The target was a bacterial type II toxin-antitoxin system RelE/ParE family toxin: MPKLEFTNAALRDYKKLASAMIDRINRSIDGLETNPLPPGHRKFTAEETLYRVRVGDYRIIYDYHDGSDTLTVTRIRHRREVYR

The starting binder was a nanobody, numbered sequentially along its chain: QVQLVESGGGLVQAGGSLRLSCAASGSFSRFALVGWYRQAPGKQRDFLAVISSSGNTVYADSVKGRFTISRDNAKNTAYLQMNSLKVEDTAVYYCAAMRRGSSEGTYWGQGTQVTVSS

Co-folded model of the target and the binder:
């Protein structure tokens, strides 16, 4: 079970989260510690370790590798901001 | 199962300082994130600050340079040091935490009132 970490960019994204979404987003992130590749995950880019999951209009982007004991949330983006 | 209790609120003059505490009934090392939010009457709950288990911090622009979040895992307590307080900082202040291995999302404290007088 990997240890959950956050980049500074992911922490900064908390400033922008809608109040109503905080609990749902935190539940989804917490669930990644027990199941890092849940139903509905996708590789985010061609990089082999970068993934995303959806929570409403938000996407949680994280770095995870089987040989690592760490899962790092890198961004929490609204769907309209994912491709900036 | 886990309770967060805020303390340290009260009445203070503009320009003054307060230190808020958030005590947890369970082990603080289980919290991946701890944060502070505030809510003024008739407004939505606003993000103020967050601290990760690694000690990385982020602040809302409105409080950056004036507020400092910290955590002391040995004491199961997080803090918000608030300096150079303004009347606009008047609100109920809440601590929040994301506990590892929980399906509950976010634990919230009951809130503590901070009133800044001119």
């Amino acid at each position: 079970m990997p240890k959950l970490e956050f980049t500074n960019a992911a922490l900064r994204d908390y400033k922008k989260l809608a109040s109503a979404m905080i609990d749902r987003i935190n539940r989804s992130i917490d669930g990644l510690e027990t199941n890092p590749l849940p139903p509905g995950h996708r590789k985010f880019t061609a990089e082999e370790t970068l993934y995303r999951v959806r929570v409403g209009d938000y996407r949680i982007i994280y770095d995870y590798h089987d040989g690592s004991d760490t899962l790092t949330v890198t961004r929490i983006r609204h769907r309209r901001e994912v491709y900036r | 199962q886990v309770q967060l209790v805020e303390s340290g609120g009260g009445l203070v003059q503009a320009g003054g300082s307060l230190r808020l505490s958030c005590a947890a009934s369970g082990s603080f090392s289980r919290f991946a994130l701890v944060g502070w939010y505030r809510q003024a009457p008739g407004k939505q709950r606003d993000f103020l600050a967050v601290i990760s288990s690694s000690g990385n911090t982020v602040y809302a622009d409105s409080v950056k340079g004036r507020f400092t979040i910290s955590r002391d895992n040995a004491k199961n307590t997080a803090y918000l040091q608030m300096n150079s307080l303004k009347v606009e900082d008047t609100a109920v202040y809440y601590c929040a935490a994301m506990r590892r291995g929980s399906s509950e999302g976010t634990y919230w404290g009951q809130g503590t009132q901070v009133t800044v007088s001119s």

All structures here were predicted, and each change was judged by the computed quality of the interface, not by experiment.

## Candidate 1

With the starting nanobody as the template, leucine 33 was changed to phenylalanine and valine 58 to methionine. The calculation strongly disfavored the pair and found no reliable binding pose. In the template, Leu33 in CDR1 rested against the target's Phe6 and Tyr14, and Val58 in CDR2 against its Leu11, Arg12 and Lys15. Either larger side chain could have crowded this surface.

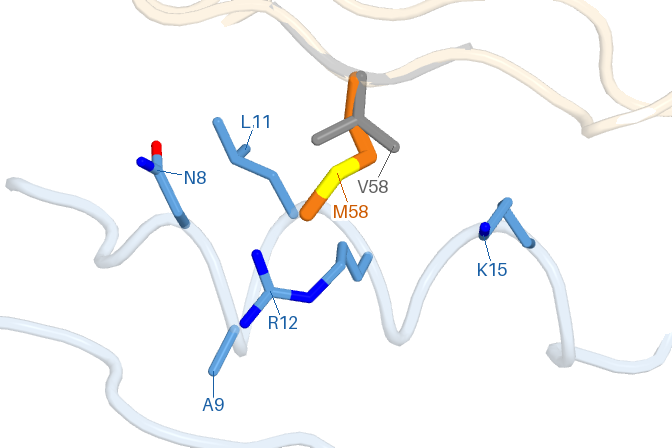
Valine 58 to methionine, overlaid on the template's pose near target Leu11, Arg12 and Lys15, with the old side chain gray, the new one orange and the target blue. The close-ups each come from a single predicted structure, whose polar contacts are dashed; the text follows the consensus of the predictions, so the two can differ.

## Candidate 2

Leucine 33 alone went to serine, which made binding far less likely by the model. No dependable complex emerged. Serine is short and polar, so it probably could not replace leucine's hydrophobic contact with the target's Phe6 and Tyr14 rings.

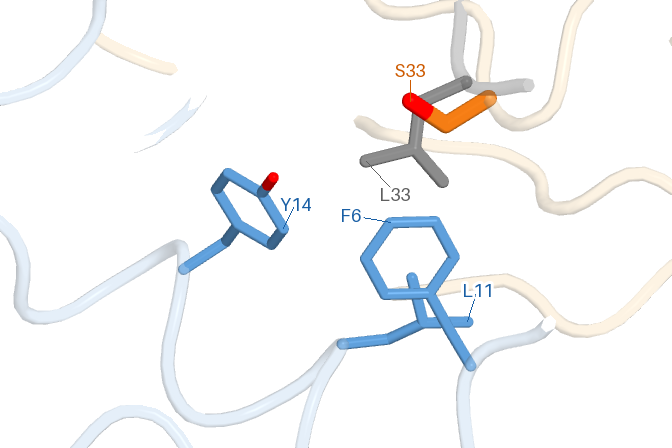
Leucine 33 to serine, beside target Phe6, Leu11 and Tyr14.

## Candidate 3

Three changes came together: serine 54 to tyrosine, serine 102 to threonine and serine 103 to aspartate. The result was disfavored. Tyr54 kept a hydrogen bond to the target's Glu5 and also leaned against it, while Thr102 in CDR3 added a hydrogen bond to target Asp30. Asp103 gained a backbone bond to Asp30 but brought a negative charge close to it, and repulsion may have outweighed the gains.

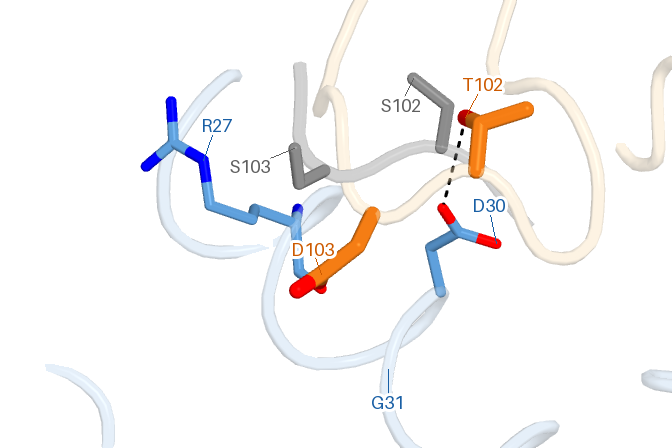
Serine 102 to threonine and serine 103 to aspartate, near target Arg27, Asp30 and Gly31.

## Candidate 4

Changing asparagine 56 to glutamate, arginine 100 to isoleucine and glycine 101 to serine gave a nanobody the model found less likely to bind. Arg100 had lain against the target's Glu33 and formed a salt bridge with it, whereas the short, uncharged isoleucine only grazed the target. Ser101 added hydrogen bonds to Glu33, and Glu56 stayed as loosely engaged as the asparagine. The lost Arg100 contacts were a plausible cause.

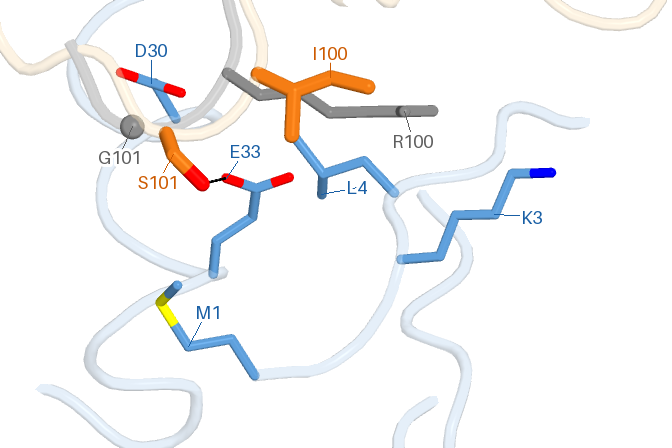
Arginine 100 to isoleucine and glycine 101 to serine, near target Lys3, Asp30 and Glu33.

## Candidate 5

Asparagine 56 became glutamine, and glycine 101 again became serine. The calculation favored this pair, and it became the template. Where Asn56 in CDR2 had merely brushed the target, the longer Gln56 hydrogen-bonded to the Phe6 backbone and Asn8 and lay against Leu11. Ser101 kept glycine's backbone bond to target Asp30 and added backbone and side-chain bonds to Glu33. Elsewhere, the binder's Leu33 reached Leu11 and its Ser54 let go of Glu5. Either change, or both, could have supplied the benefit.

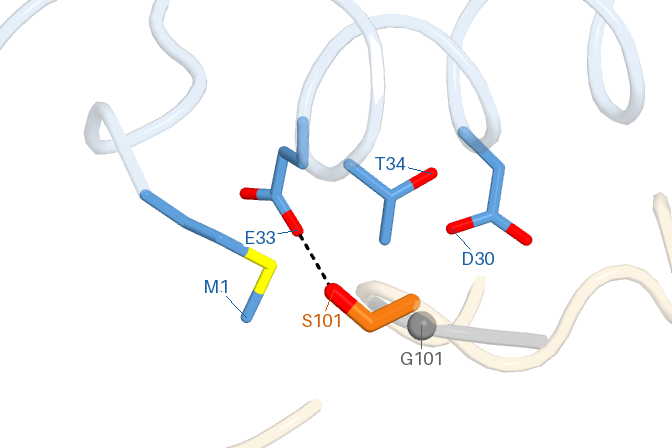
Glycine 101 to serine, near target Asp30, Glu33 and Thr34.

## Candidate 6

Valine 58 to arginine, serine 101 to valine and serine 103 to asparagine were together heavily disfavored. The model could not place the nanobody with confidence. Arg58 would have put a positive charge beside the target's Arg12 and Lys15, and Val101 lacked the hydroxyl that had bonded to its Glu33. Both were plausible liabilities, though Asn103 could not be cleared.

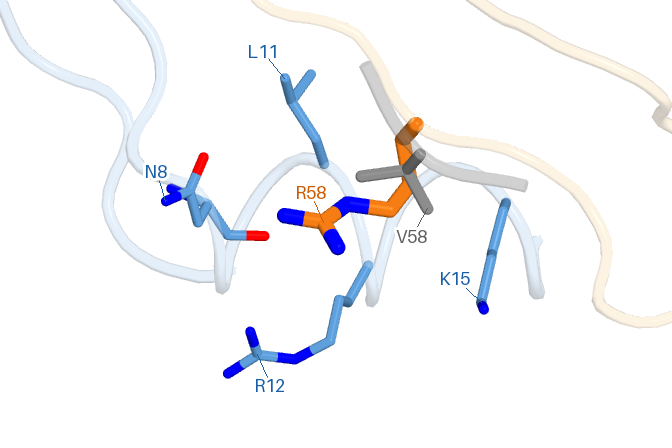
Valine 58 to arginine, among target Asn8, Leu11, Arg12 and Lys15.

## Candidate 7

Swapping arginine 99 to tyrosine left binding about as likely as before, by the model, and the template stayed. Both side chains only skimmed the target's Asp30, which may explain the tolerance. The binder's Ser102 lost a hydrogen bond to Asp30 and its Thr106 lost some contact with Asp23, at no evident cost.

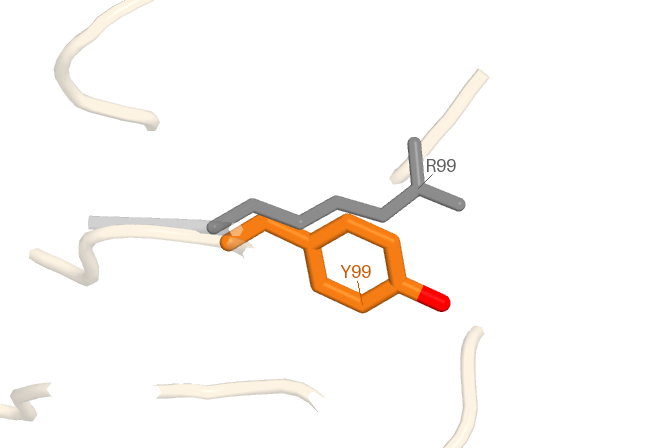
Arginine 99 to tyrosine, with no target residue near enough to draw.

## Candidate 8

Serine 102 to arginine was disfavored by the calculation. The backbone bond to the target's Asp30 survived, but the serine hydroxyl's bond disappeared and no salt bridge replaced it. Since candidate 7 had lost that bond harmlessly, the bulk or charge of arginine may have mattered too.

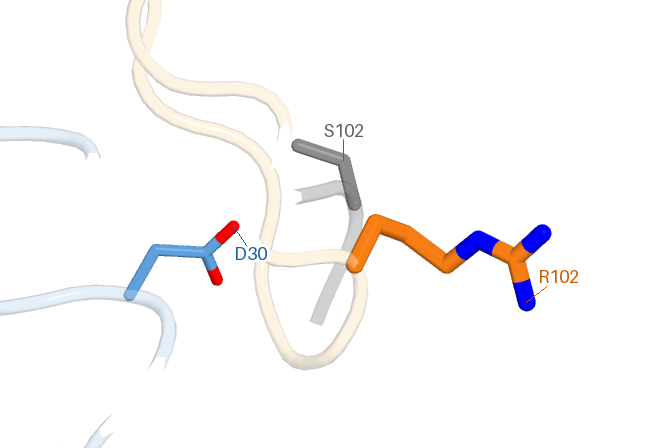
Serine 102 to arginine, beside target Asp30.

## Candidate 9

The next set was arginine 99 to threonine, serine 103 to arginine and threonine 106 to alanine. By the model, it was much less likely to bind, and no convincing pose remained. Thr106 had hydrogen-bonded to the target's Asp23 and Asn26, which alanine's side chain cannot do. Arg103 might also have disturbed the loop where Ser103's backbone had met target Asp30.

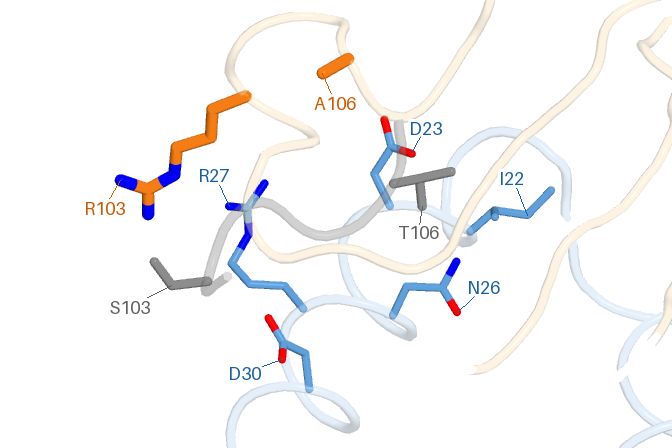
Threonine 106 to alanine and serine 103 to arginine, overlaid on the template's pose near target Asp23, Asn26, Arg27 and Asp30.

## Candidate 10

The single change of leucine 33 to threonine was strongly disfavored. The model again lost confidence in the pose. Leu33 had covered the target's Phe6, Leu11 and Tyr14, and threonine, like serine, was probably too short and polar for that patch.

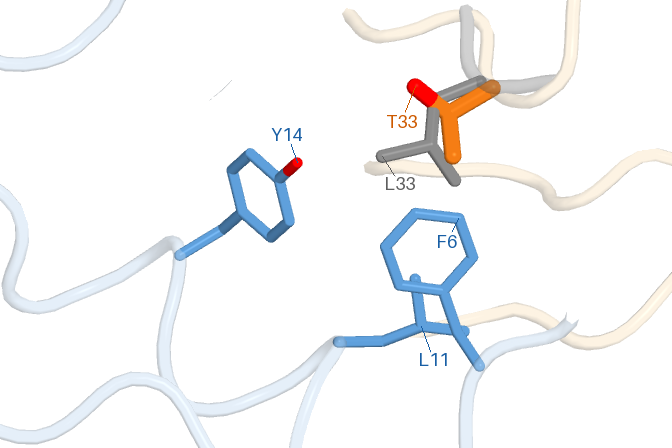
Leucine 33 to threonine, facing target Phe6, Leu11 and Tyr14.

## Candidate 11

Leucine 33 to isoleucine was combined with serine 103 to threonine and threonine 106 to methionine. Predicted binding became far less likely, with no trustworthy arrangement of the chains. Isoleucine is hydrophobic but branches nearer the backbone than leucine, so it may have fitted the target's Phe6, Leu11 and Tyr14 poorly. Met106 also lacked the hydroxyl that had served target Asp23 and Asn26, so the blame could not be assigned.

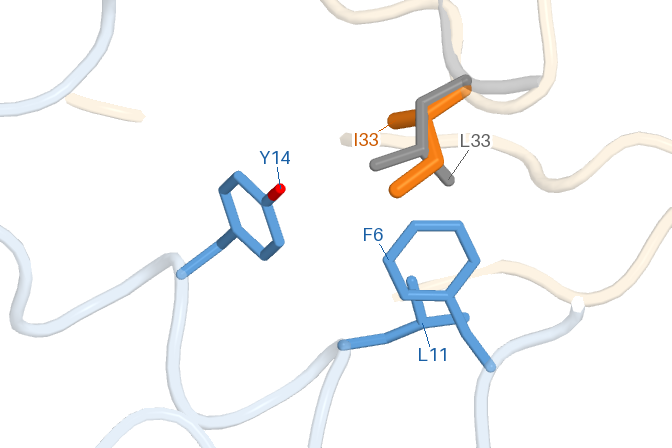
Leucine 33 to isoleucine, overlaid on the template's pose beside target Phe6, Leu11 and Tyr14.

## Candidate 12

Glutamate 104 was changed to tyrosine. The model rated this nanobody more likely to bind, and it took over as the template. Both residues made only glancing contact with the target's Arg27 and Asp30, so direct contacts did not explain the gain. CDR3's backbone bonds shifted, however: Gly105 gained one to target Asp30, while Ser101 and Ser102 lost theirs. Tyrosine may have helped by altering how the loop sat.

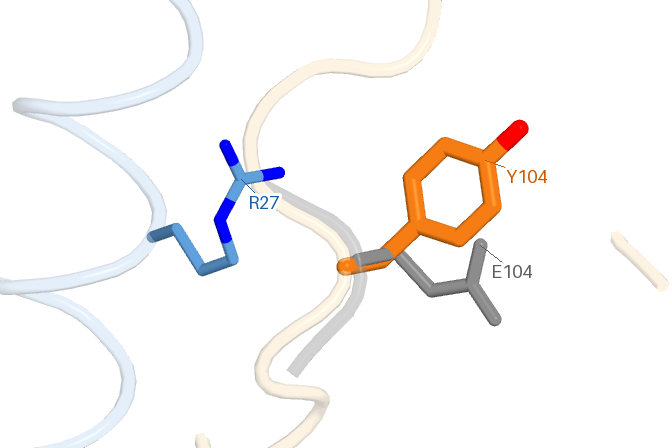
Glutamate 104 to tyrosine, near target Arg27.

## Candidate 13

The calculation disfavored the combination of glutamine 56 to leucine, valine 58 to methionine and tyrosine 104 to glutamine. Leu56 lay against the target's Thr7, Asn8 and Leu11 but gave up glutamine's hydrogen bonds. That loss, or the removal of Tyr104, could have been responsible. Met58 kept valine's partners in an intact pose, hinting that Phe33 had been the greater problem in candidate 1.

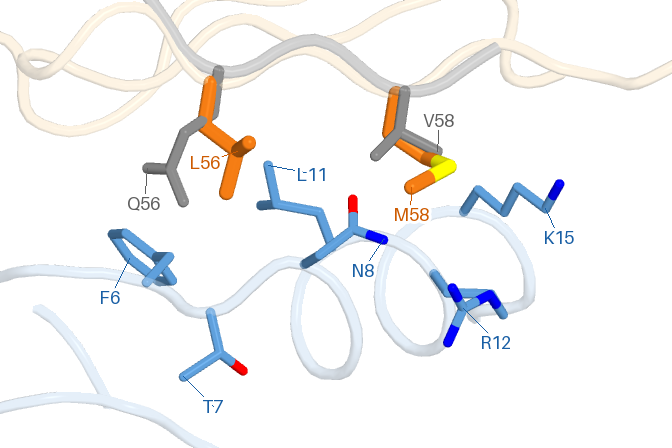
Glutamine 56 to leucine and valine 58 to methionine, near target Phe6, Asn8, Leu11 and Lys15.

## Candidate 14

With arginine 100 to tyrosine and serine 102 to asparagine, the nanobody was much less likely to bind, by the model. Tyr100 settled against the target's Lys3 and Leu4, abandoning the salt bridge with Glu33. Asn102 lost serine's hydrogen bond to target Asp30, and Ser101's side chain released Glu33. CDR3's hold on these two acids appeared to have loosened.

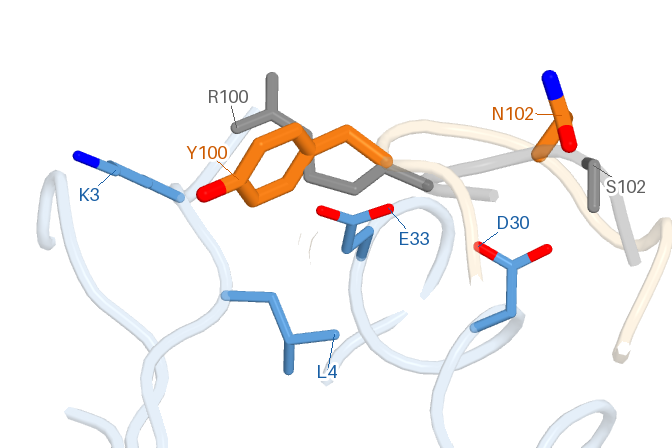
Arginine 100 to tyrosine and serine 102 to asparagine, near target Lys3, Leu4, Asp30 and Glu33.

## Candidate 15

Methionine 98 to arginine, arginine 100 to glutamine and glycine 105 to tyrosine drew a strongly unfavorable prediction. No credible pose was found. Met98 had nestled among the target's Phe6, Asn26, Ile29 and Asp30, a partly hydrophobic site where a charge would be costly to bury. Gln100 could form no salt bridge, and Tyr105 added bulk where glycine's backbone had met Asp30. Any of these might have contributed.

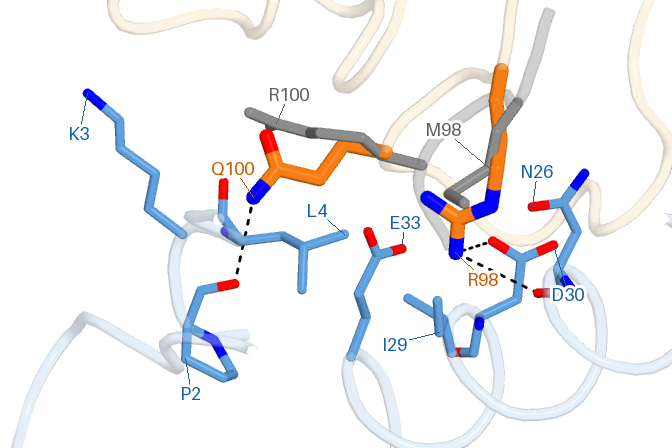
Methionine 98 to arginine and arginine 100 to glutamine, near target Leu4, Asn26, Ile29, Asp30 and Glu33.

## Candidate 16

Arginine 100 to tyrosine returned, now with serine 103 to aspartate, and was disfavored by the calculation. Tyr100 again traded the target's Glu33 for Lys3 and Leu4, while Asp103 kept serine's backbone bond to Asp30. The binder's Ser101 side chain again released Glu33, and Gln56 lost its bond to target Phe6. Tyr100, shared with candidate 14, was the likelier culprit.

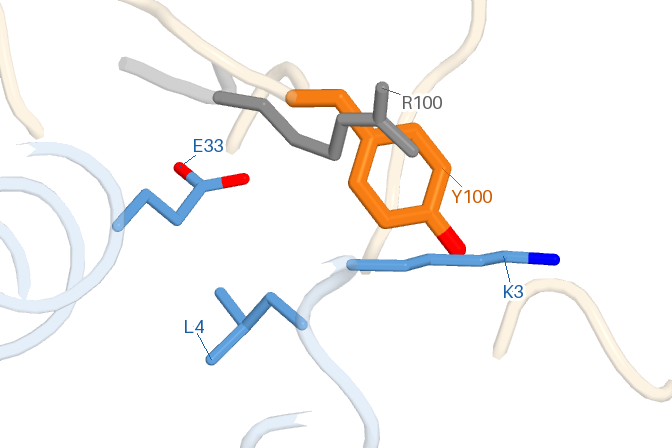
Arginine 100 to tyrosine, near target Lys3, Leu4 and Glu33.

## Candidate 17

On its own, arginine 100 to lysine lowered the modelled likelihood of binding. Lysine kept the positive charge but hardly reached the target's Glu33, losing both the close contact and the salt bridge. The binder's Ser101 and Ser102 regained backbone bonds while Gly105 lost one. Arginine's longer reach and flat guanidinium group seemed to offer something that charge alone did not.

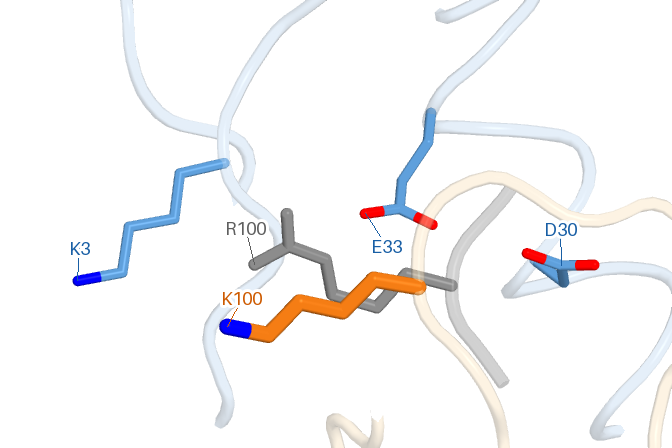
Arginine 100 to lysine, near target Lys3, Asp30 and Glu33.

## Candidate 18

Arginine 100 to lysine, joined by serine 102 to threonine and tyrosine 104 to glutamate, was disfavored. Lys100 again made little contact with the target's Glu33. Thr102 kept the hydroxyl bond to target Asp30, and both Thr102 and Glu104 added backbone bonds to it. These extra bonds apparently did not make up for removing Arg100 and Tyr104.

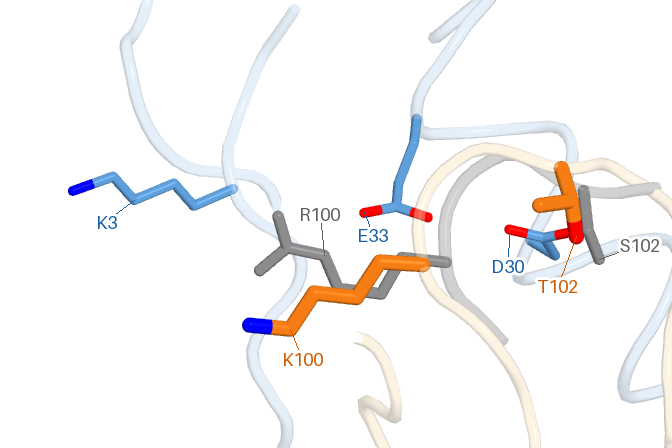
Arginine 100 to lysine and serine 102 to threonine, near target Lys3, Asp30 and Glu33.

## Candidate 19

Serine 54 went to alanine, arginine 99 to glycine and serine 102 to asparagine. The calculation favored the trio, and all three were carried forward. Position 54 had no lasting contact before or after, Gly99 touched the target only lightly, and Asn102 gave up serine's bond to target Asp30. The backbones of the binder's Arg100 and Ser101 gained bonds to Asp30, and its Ala32 met target Leu4. Glycine's flexibility may have let CDR3 resettle, though no change was isolated. Arg100 lost its salt bridge with Glu33, so that pairing was evidently dispensable in this loop.

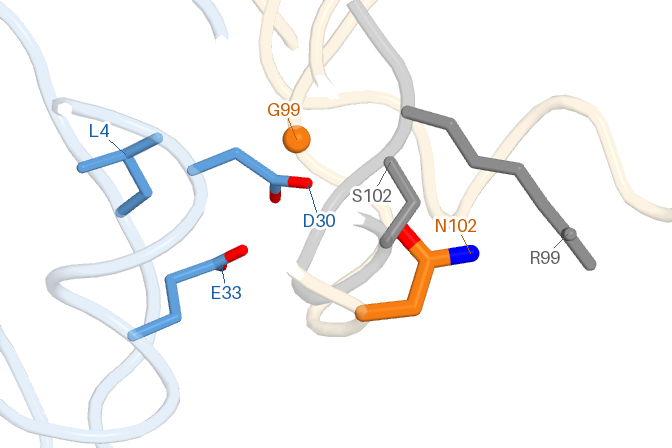
Arginine 99 to glycine and serine 102 to asparagine, near target Leu4, Asp30 and Glu33.

## The resulting nanobody and its interface

Candidate 19 was the best design overall, strongly favored over the start and with a confidently predicted interface. It carried Ala54, Gln56, Gly99, Ser101, Asn102 and Tyr104: QVQLVESGGGLVQAGGSLRLSCAASGSFSRFALVGWYRQAPGKQRDFLAVISSAGQTVYADSVKGRFTISRDNAKNTAYLQMNSLKVEDTAVYYCAAMGRSNSYGTYWGQGTQVTVSS

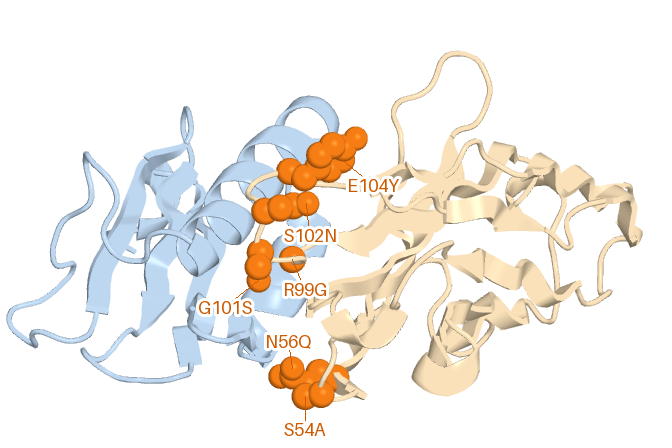
The final complex, with the target pale blue, the binder pale orange and side chains that differ from the start as orange spheres.

The predictions favored hydrophobic cover for the target's Phe6, Leu11 and Tyr14, with leucine at binder position 33 and valines at 50 and 58. The binder's Gln56 supplied hydrogen bonds at the edge of that patch, and Met98 lay against target Asn26 and Ile29. The framework contributed too, although it was never varied: Tyr37 met target Ile22, Phe47 met Tyr14 and Lys15, Asp61 paired with Lys15, and Trp108 bonded to Asp23.

On the acidic side of the site, the calculation favored a CDR3 that offered backbone hydrogen bonds to the target's Asp30. The best designs had small hydroxyl side chains at binder position 101, for target Glu33, and at 106, for Asp23 and Asn26. Arginine was preferred at 100, though its salt bridge was optional, and tyrosine helped at 104 despite little direct contact.

The clearest things to avoid, by the model, were small polar residues at binder position 33, lysine at 100 and arginine at 102. Combined changes also cast doubt on arginine at 58 or 98, aspartate at 103 and removal of the Thr106 hydroxyl.